# Mutating a nanobody against a bacterial thioredoxin family protein

The target, a bacterial thioredoxin family protein: MPEEETGPVIKILGPGCPNCRRLEELVMEVLAELNLAVAVETVKDINEIAAHGVFGTPALIINKEIKVMGKVPGREALKEWLSGLHA

The starting nanobody (VHH): QVQLQQSGGGLVQAGGSLRLSCAASGRTFSTRPMGWFRQAPGKEREFVGGIGPINGYTTYADSVRGRFTISRDDAKATVYLQMNSLKPEDTAVYYCATIEDVPYYYEEGVKIIWGQGTQVTVSS

Backbone model:
Amino acid sequence: MPEEETGPVIKILGPGCPNCRRLEELVMEVLAELNLAVAVETVKDINEIAAHGVFGTPALIINKEIKVMGKVPGREALKEWLSGLHA
Amino acid sequence: QVQLQQSGGGLVQAGGSLRLSCAASGRTFSTRPMGWFRQAPGKEREFVGGIGPINGYTTYADSVRGRFTISRDDAKATVYLQMNSLKPEDTAVYYCATIEDVPYYYEEGVKIIWGQGTQVTVSS
């Protein structure tokens, strides 16, 4: 059954590094600010991270598009990207 | 050891298309992620997109969304970057990439194996 088709809109990829935690915190802060209830998945298994075609962490994927890899985005950029999810 | 041999590239007018190819030597192509990066003069090398070994999951930088497509042909051990609707800001040296090992370490990532680079120039 295709239950995986209801997977999260937001994926945060990383093995738990300090910048990975900063990205997780920032995403949750902005989602709360926007009053947005979207699914967020954290991918920490190294083989699964590679399976996404990602070459550095933390990485942020929204709707199957990578927004950042190897860095934490600015709050304004993140807010802009997440605001598009209201529809 | 894995070596990446790139081909394609060149000069194209804005709005045009190009297809880049990257052939891998070695027996691990089908089990590794493949990707494309680019570096414009005076800028840091930036991620363009990647494709995973299983199911062919693709990930793209926002700046190329909808314009670039990555595919892989495991029988030929080759990954492709189809670039459409090219813009002058796409001008860069394009590098294909894979990882030497599977494990990622904290903030340093994995050791990346690079192709030799291919110049793409988009004139306005």
């Amino acid at each position: 059954m295709p239950e995986e088709e209801t997977g999260p809109v937001i994926k945060i990829l990383g093995p738990g590094c300090p910048n990975c935690r900063r990205l997780e915190e920032l995403v949750m802060e902005v989602l709360a600010e926007l009053n947005l209830a979207v699914a967020v998945e954290t991918v920490k298994d190294i083989n699964e991270i590679a399976a996404h075609g990602v070459f550095g962490t933390p990485a942020l994927i929204i709707n199957k598009e990578i927004k950042v890899m190897g860095k934490v985005p600015g709050r304004e950029a993140l807010k802009e990207w997440l605001s598009g999810l209201h529809a | 050891q894995v070596q990446l041999q790139q081909s394609g590239g060149g000069l194209v007018q804005a709005g045009g298309s190009l297809r880049l190819s990257c052939a891998a030597s070695g027996r691990t192509f089908s089990t590794r992620p493949m990707g494309w990066f680019r570096q414009a003069p005076g800028k840091e090398r930036e991620f363009v997109g990647g494709i995973g070994p299983i199911n062919g999951y693709t990930t793209y930088a926002d700046s190329v969304r909808g314009r670039f497509t990555i595919s892989r042909d495991d029988a030929k051990a080759t990954v492709y970057l189809q670039m459409n609707s090219l813009k002058p800001e796409d001008t860069a040296v394009y590098y294909c990439a894979t990882i030497e090992d599977v494990p990622y370490y904290y903030e340093e990532g994995v050791k990346i194996i690079w192709g030799q680079g291919t110049q793409v120039t988009v004139s306005s």

All structures and outcomes here came from a structural model, so they are plausible predictions that no experiment has checked. Numbering runs sequentially along each chain and follows no antibody scheme.

The site comprised a helix carrying target A50, A51 and H52, the following loop with G53 and F55, and strand residues including E65, I66, K67 and M69. In the starting model, binder P33, F37, F47, I99 and I112 surrounded target F55. In CDR2, Y57 rested against target H52 and T59 hydrogen-bonded to that residue's backbone. Framework D62 and R65 formed salt bridges with target K67 and E65, respectively.

Each candidate was built on, and compared with, the best design so far, called the incumbent.

## G35->A

Adding a methyl group in CDR1 with G35->A reduced predicted binding. The glycine had only grazed target F55, and the alanine variant could not be placed reliably on the target. The methyl may have taken space needed by the phenyl ring or the binder side chains around it.

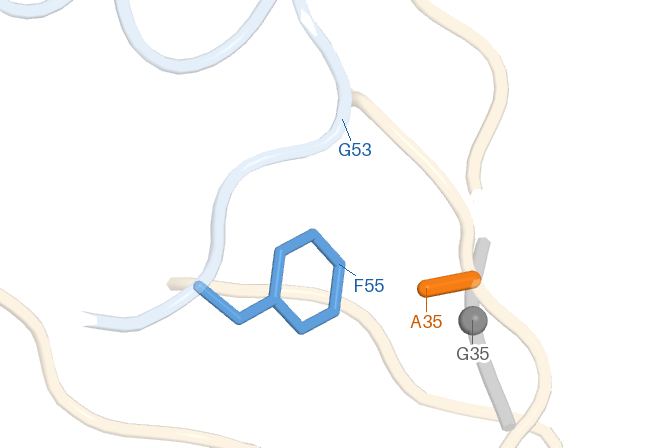
G35->A near target G53 and F55, with the old side chain gray, the new one orange and target residues blue. These views use one predicted model apiece and draw its polar contacts as dashes; the text goes by what most predictions agree on, which may be fewer bonds.

## G52->F

Predicted affinity fell with G52->F in CDR2. The glycine had made light contact with target A50, A51 and G53, where the helix runs into the loop, and the variant had no dependable binding mode. Small residues let two backbones approach closely, so a phenyl ring was probably too bulky here.

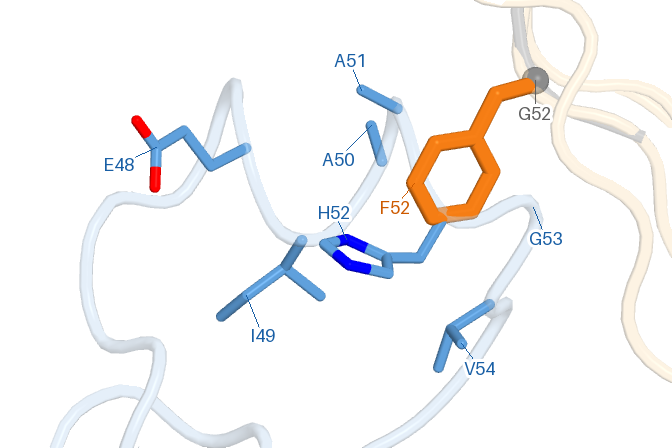
G52->F laid onto the earlier design's pose, with target residues E48 through V54.

## G35->D

G35->D put a carboxylate into CDR1, and predicted binding was reduced. The model gave no trustworthy complex. Burying a charge beside target F55 would be costly, but since neutral alanine also lost, limited room or a need for glycine's flexibility explained the pair better than charge alone.

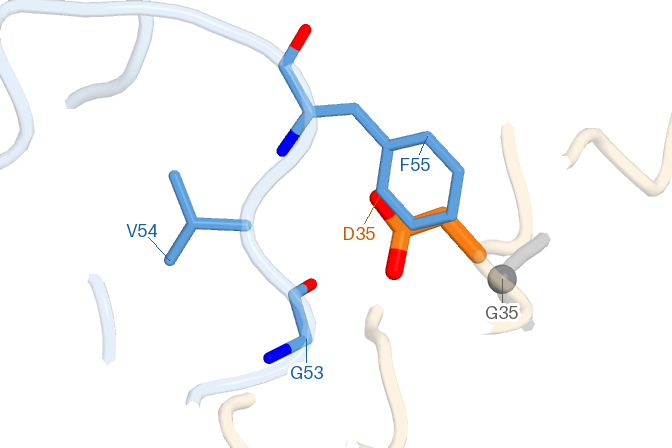
G35->D laid onto the earlier design's pose, with target G53, V54 and F55.

## Y106->F

Removing a hydroxyl from CDR3 with Y106->F left predicted binding essentially unchanged. The tyrosine had brushed target C17, whereas the phenylalanine brushed target T57. Elsewhere, binder P33 gained contact with target G53, and binder A97 with target F55. These additions brought no clear benefit, and the tyrosine stayed.

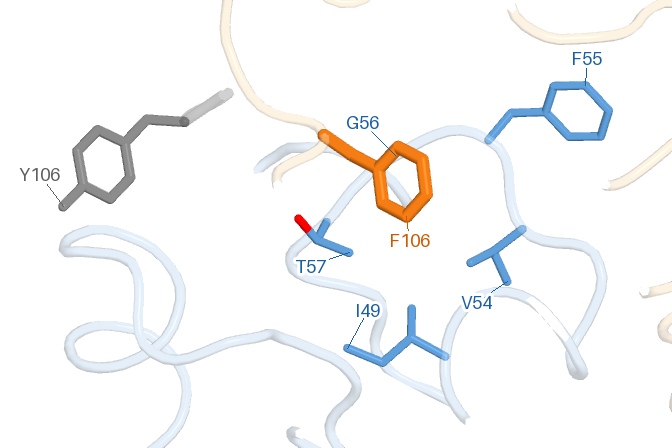
Y106->F with the old binder laid onto the new pose, showing target I49 and V54 through T57.

## Y57->H

The candidate with Y57->H in CDR2 had about the same predicted affinity as the incumbent. Tyrosine had leaned on target H52, while the smaller histidine only skimmed target A51. Another aromatic ring seemed tolerable, but it offered no advantage and was not kept.

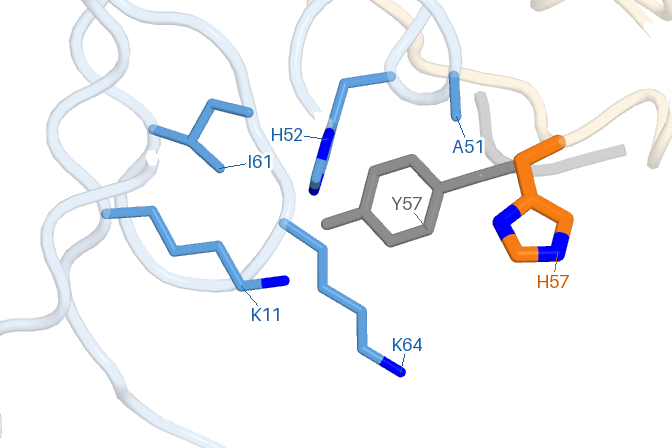
Y57->H with target K11, A51, H52, I61 and K64.

## Y105->R

With Y105->R in CDR3, predicted binding was reduced. The tyrosine had no persistent target contact at this stage, and the variant's placement was uncertain, so the contacts did not explain the loss. Exchanging an aromatic ring for a flexible, charged side chain may have altered the conformations open to the loop.

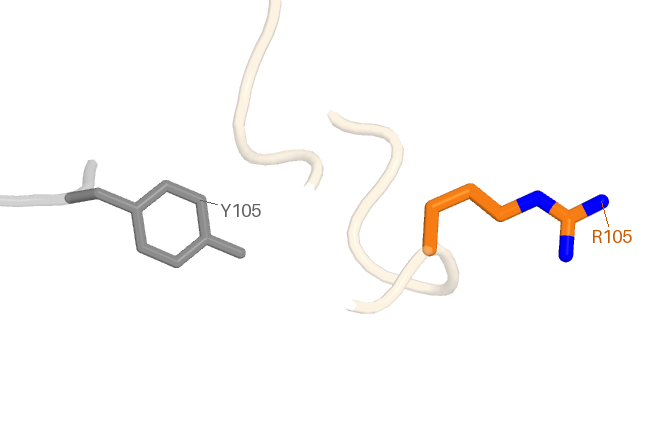
Y105->R laid onto the earlier design's pose, with no target residue close enough to draw.

## A97->Q

A97->Q, at the base of CDR3, lowered predicted affinity. The alanine had sat just within reach of target F55, and the glutamine variant did not settle into a reliable complex. A longer, polar side chain was probably a poor match for the hydrophobic space around that ring.

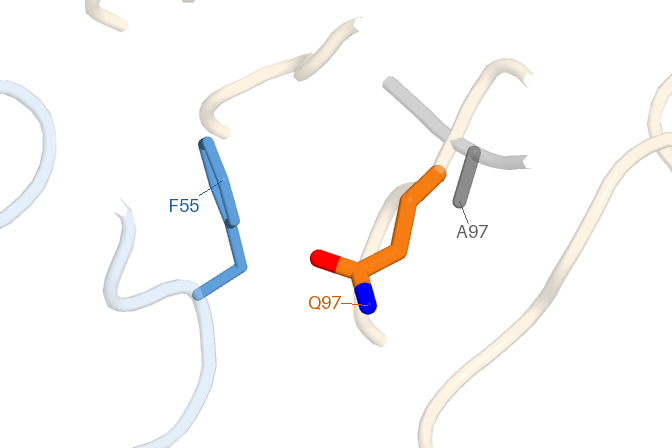
A97->Q with target F55.

## P33->M

Predicted binding was reduced by P33->M in CDR1. Proline had lain against target A50 and F55, while methionine left the binding mode unresolved. Both residues are nonpolar, which suggested a problem of shape, with methionine perhaps too long or flexible. The starting design remained the incumbent.

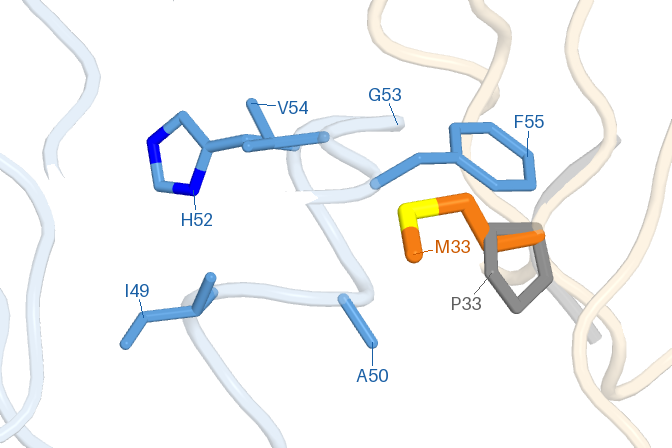
P33->M laid onto the earlier design's pose, with target I49, A50 and H52 through F55.

## G109->N

G109->N in CDR3 improved predicted binding, and this candidate became the incumbent. Neither residue held a lasting contact with the target, and the gains appeared elsewhere. Binder Y57 formed a backbone-to-backbone hydrogen bond with target A51, binder P33 met target G53, and binder A97 closed against target F55.

Asparagine is less flexible than glycine, so it may have shaped CDR3 and changed how the nanobody sat. The P33 and A97 contacts had also appeared with Y106->F without benefit, which made the hydrogen bond or the loop's shape the likelier cause.

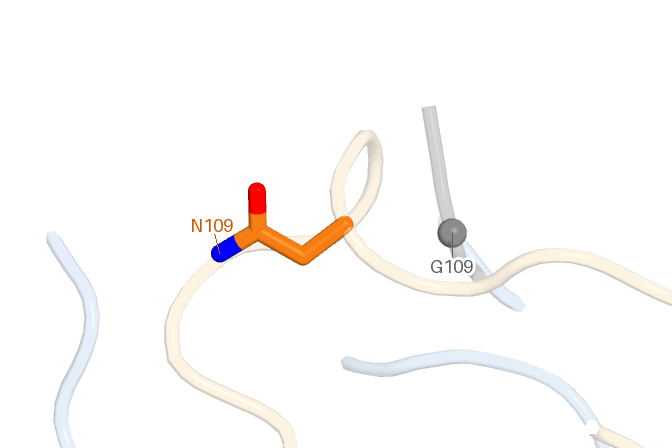
G109->N with the old binder laid onto the new pose and no target residue near enough to draw.

## G52->N

Predicted affinity fell sharply when G52->N was added in CDR2. The glycine had lightly touched target A50 through G53, and the variant had no credible placement. A polar side chain had now lost here along with an aromatic one, pointing to crowding or a backbone conformation that needed glycine.

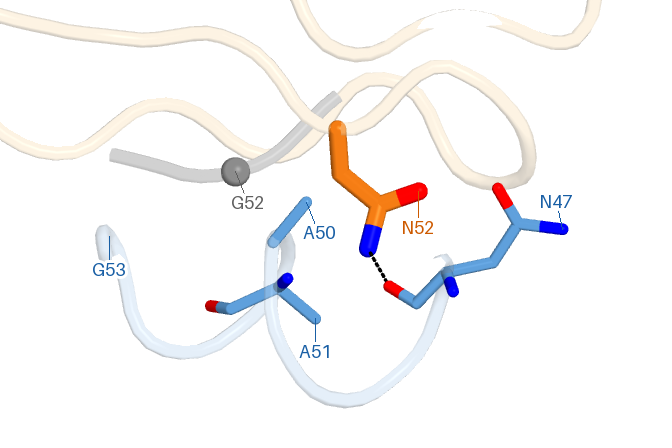
G52->N with target N47, A50, A51 and G53.

## Y57->N

Replacing the CDR2 ring with a small amide, Y57->N, reduced predicted binding. Tyrosine had supplied both the backbone hydrogen bond to target A51 and contact with target H52, whereas the variant could not be positioned with confidence. Asparagine has the same backbone groups, so the ring probably helped hold them in place. That fitted the tolerance of histidine, although that mutation was made on an earlier incumbent.

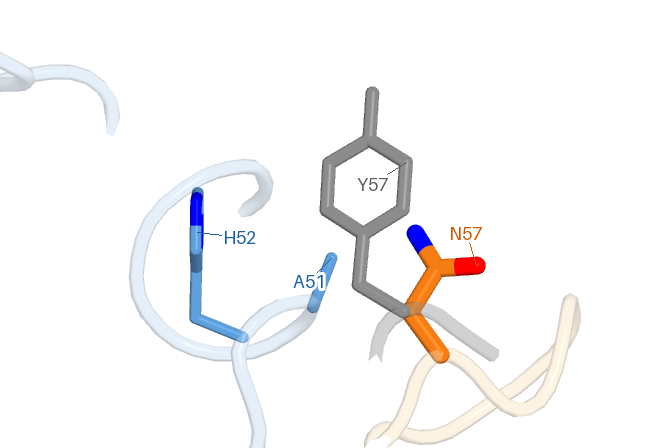
Y57->N with target A51 and H52.

## P33->V

Predicted affinity rose with P33->V in CDR1, and the mutation was carried forward alongside G109->N. In the incumbent, proline contacted target A50 and G53 but no longer F55, while valine reached all three. Its short, branched side chain apparently suited a space that the longer methionine had not.

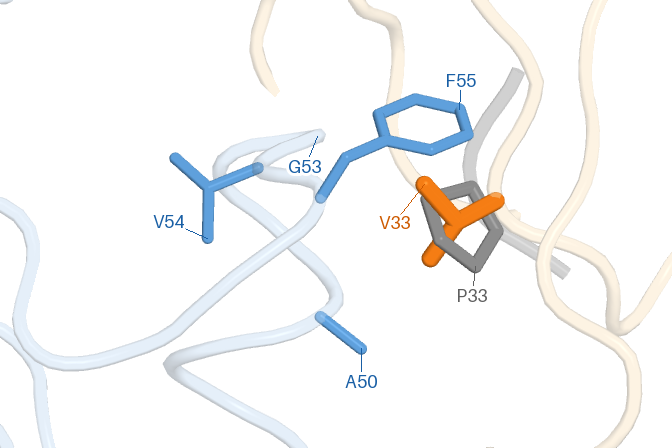
P33->V with target A50, G53, V54 and F55.

## V102->L

V102->L in CDR3 made no appreciable difference to predicted binding. Although valine had touched target N47 in the starting model, it had no stable target contact in the incumbent, and neither did leucine. The extra carbon apparently found nothing to engage, and valine was retained.

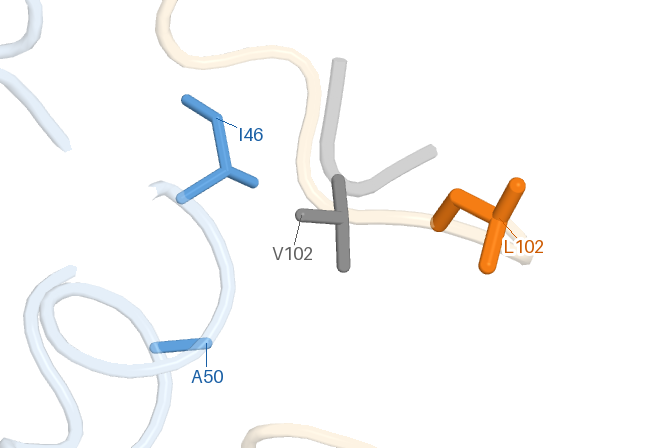
V102->L with target I46 and A50.

## P103->L

One position further along CDR3, P103->L improved predicted binding and joined the incumbent. Proline had made no consistent target contact, while leucine just reached target I46 on the helix. Binder Y57 meanwhile lost its packing against target A51, though their backbone hydrogen bond remained.

Leucine is a natural hydrophobic partner for isoleucine, but so faint a contact seemed an incomplete explanation. Releasing proline's constraint on the loop may also have helped.

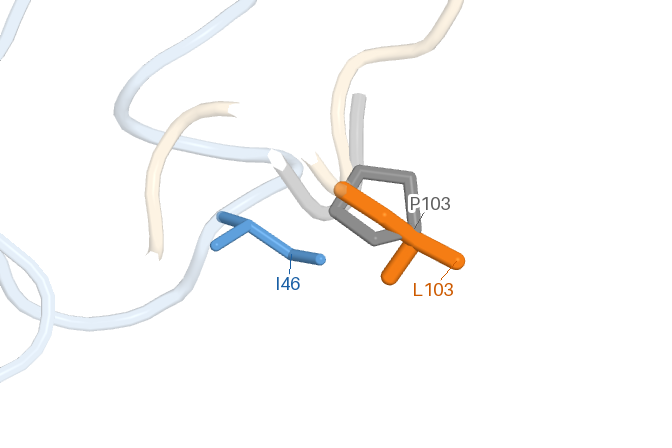
P103->L with target I46.

## T59->Q

Lengthening a CDR2 side chain with T59->Q raised predicted affinity, giving a new incumbent. Glutamine preserved the hydrogen bond to the backbone of target H52 but gave up threonine's contact with target I66. Binder F47 also lost target I66, and binder F37 lost target M69.

These losses did not explain the improvement. One possibility was that the longer side chain made its hydrogen bond with better geometry.

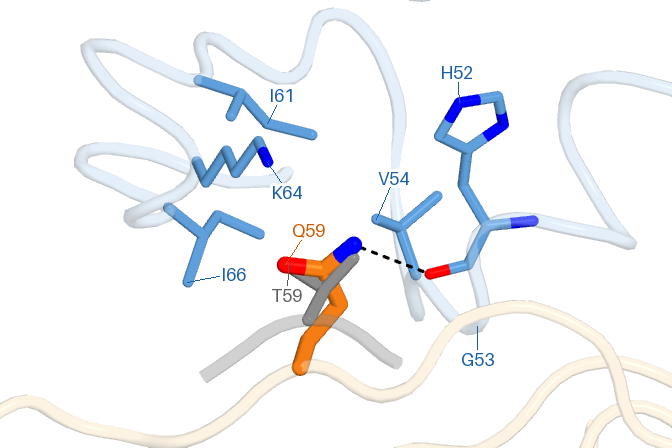
T59->Q with target H52, G53, V54, I61, K64 and I66.

## G52->A

G52->A added just a methyl to CDR2, and predicted binding was greatly reduced. Glycine had skimmed target A50, A51 and G53, while alanine pressed against A51. The hydrogen bonds from binder Y57 to target A51 and from binder Q59 to target H52 both disappeared.

Binder F37 regained target M69 and binder D62 gained contact with the like-charged target E65, but neither compensated. The methyl probably wedged CDR2 away from the helix, consistent with the losses for phenylalanine and asparagine. The incumbent kept its glycine.

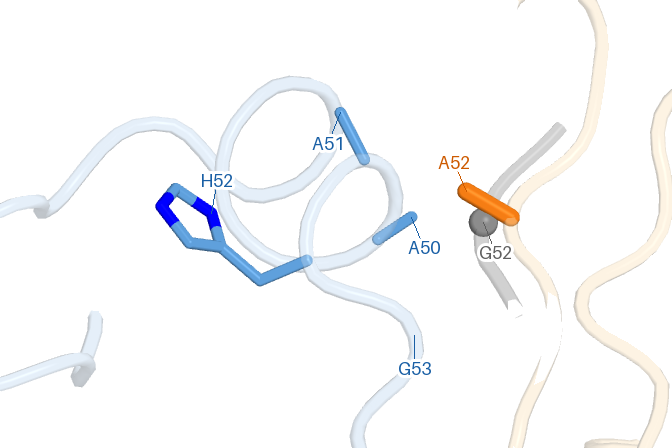
G52->A with target A50, A51, H52 and G53.

## The final design: P33->V/T59->Q/P103->L/G109->N

The best design overall: QVQLQQSGGGLVQAGGSLRLSCAASGRTFSTRVMGWFRQAPGKEREFVGGIGPINGYTQYADSVRGRFTISRDDAKATVYLQMNSLKPEDTAVYYCATIEDVLYYYEENVKIIWGQGTQVTVSS

Its predicted binding was greatly improved over the start, and its interface was modelled with confidence. Binder Y105, initially without a stable contact, now lay among target I46, I49, A50, V54 and T57. It hydrogen-bonded to the backbone of V54 and, through its own backbone, to T57. Binder Y106 rested against target P15 and I46. This CDR3 arrangement could not be assigned to any single mutation.

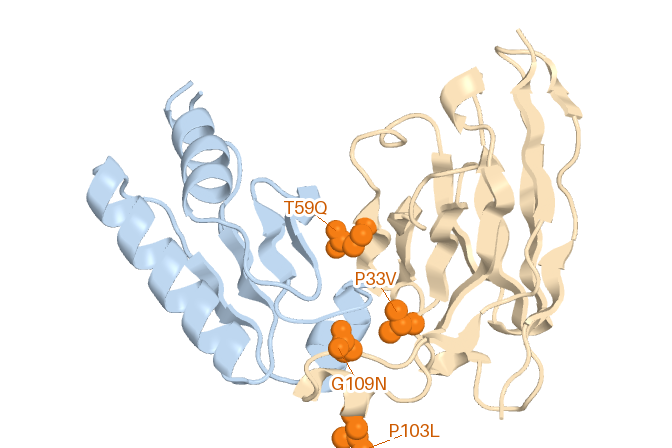
The final complex, with the target pale blue, the binder pale orange and the side chains changed by P33->V/T59->Q/P103->L/G109->N as orange spheres.

## What this target wants from a binder

The predictions favored a hydrophobic enclosure for target F55, built from binder V33, F37, F47, A97, I99, V110 and I112. Fit mattered around this ring: compact valine was preferred at 33, while methionine there, glutamine at 97, and alanine or aspartate in place of G35 were disfavored.

At the end of the target helix, they favored a close approach by CDR2, with an aromatic residue at 57, glutamine at 59, and hydrogen bonds to the backbone of target A51 and H52. Replacing binder G52 was the clearest thing to avoid, since small, polar and aromatic substitutes all reduced predicted binding.

In CDR3, the preferred design had tyrosine rather than arginine at 105 and an aromatic ring at 106, with L103 and N109 probably helping through loop shape. The salt bridges from binder D62 and R65 to target K67 and E65 were present in both the starting and final models, although no mutation tested their contribution.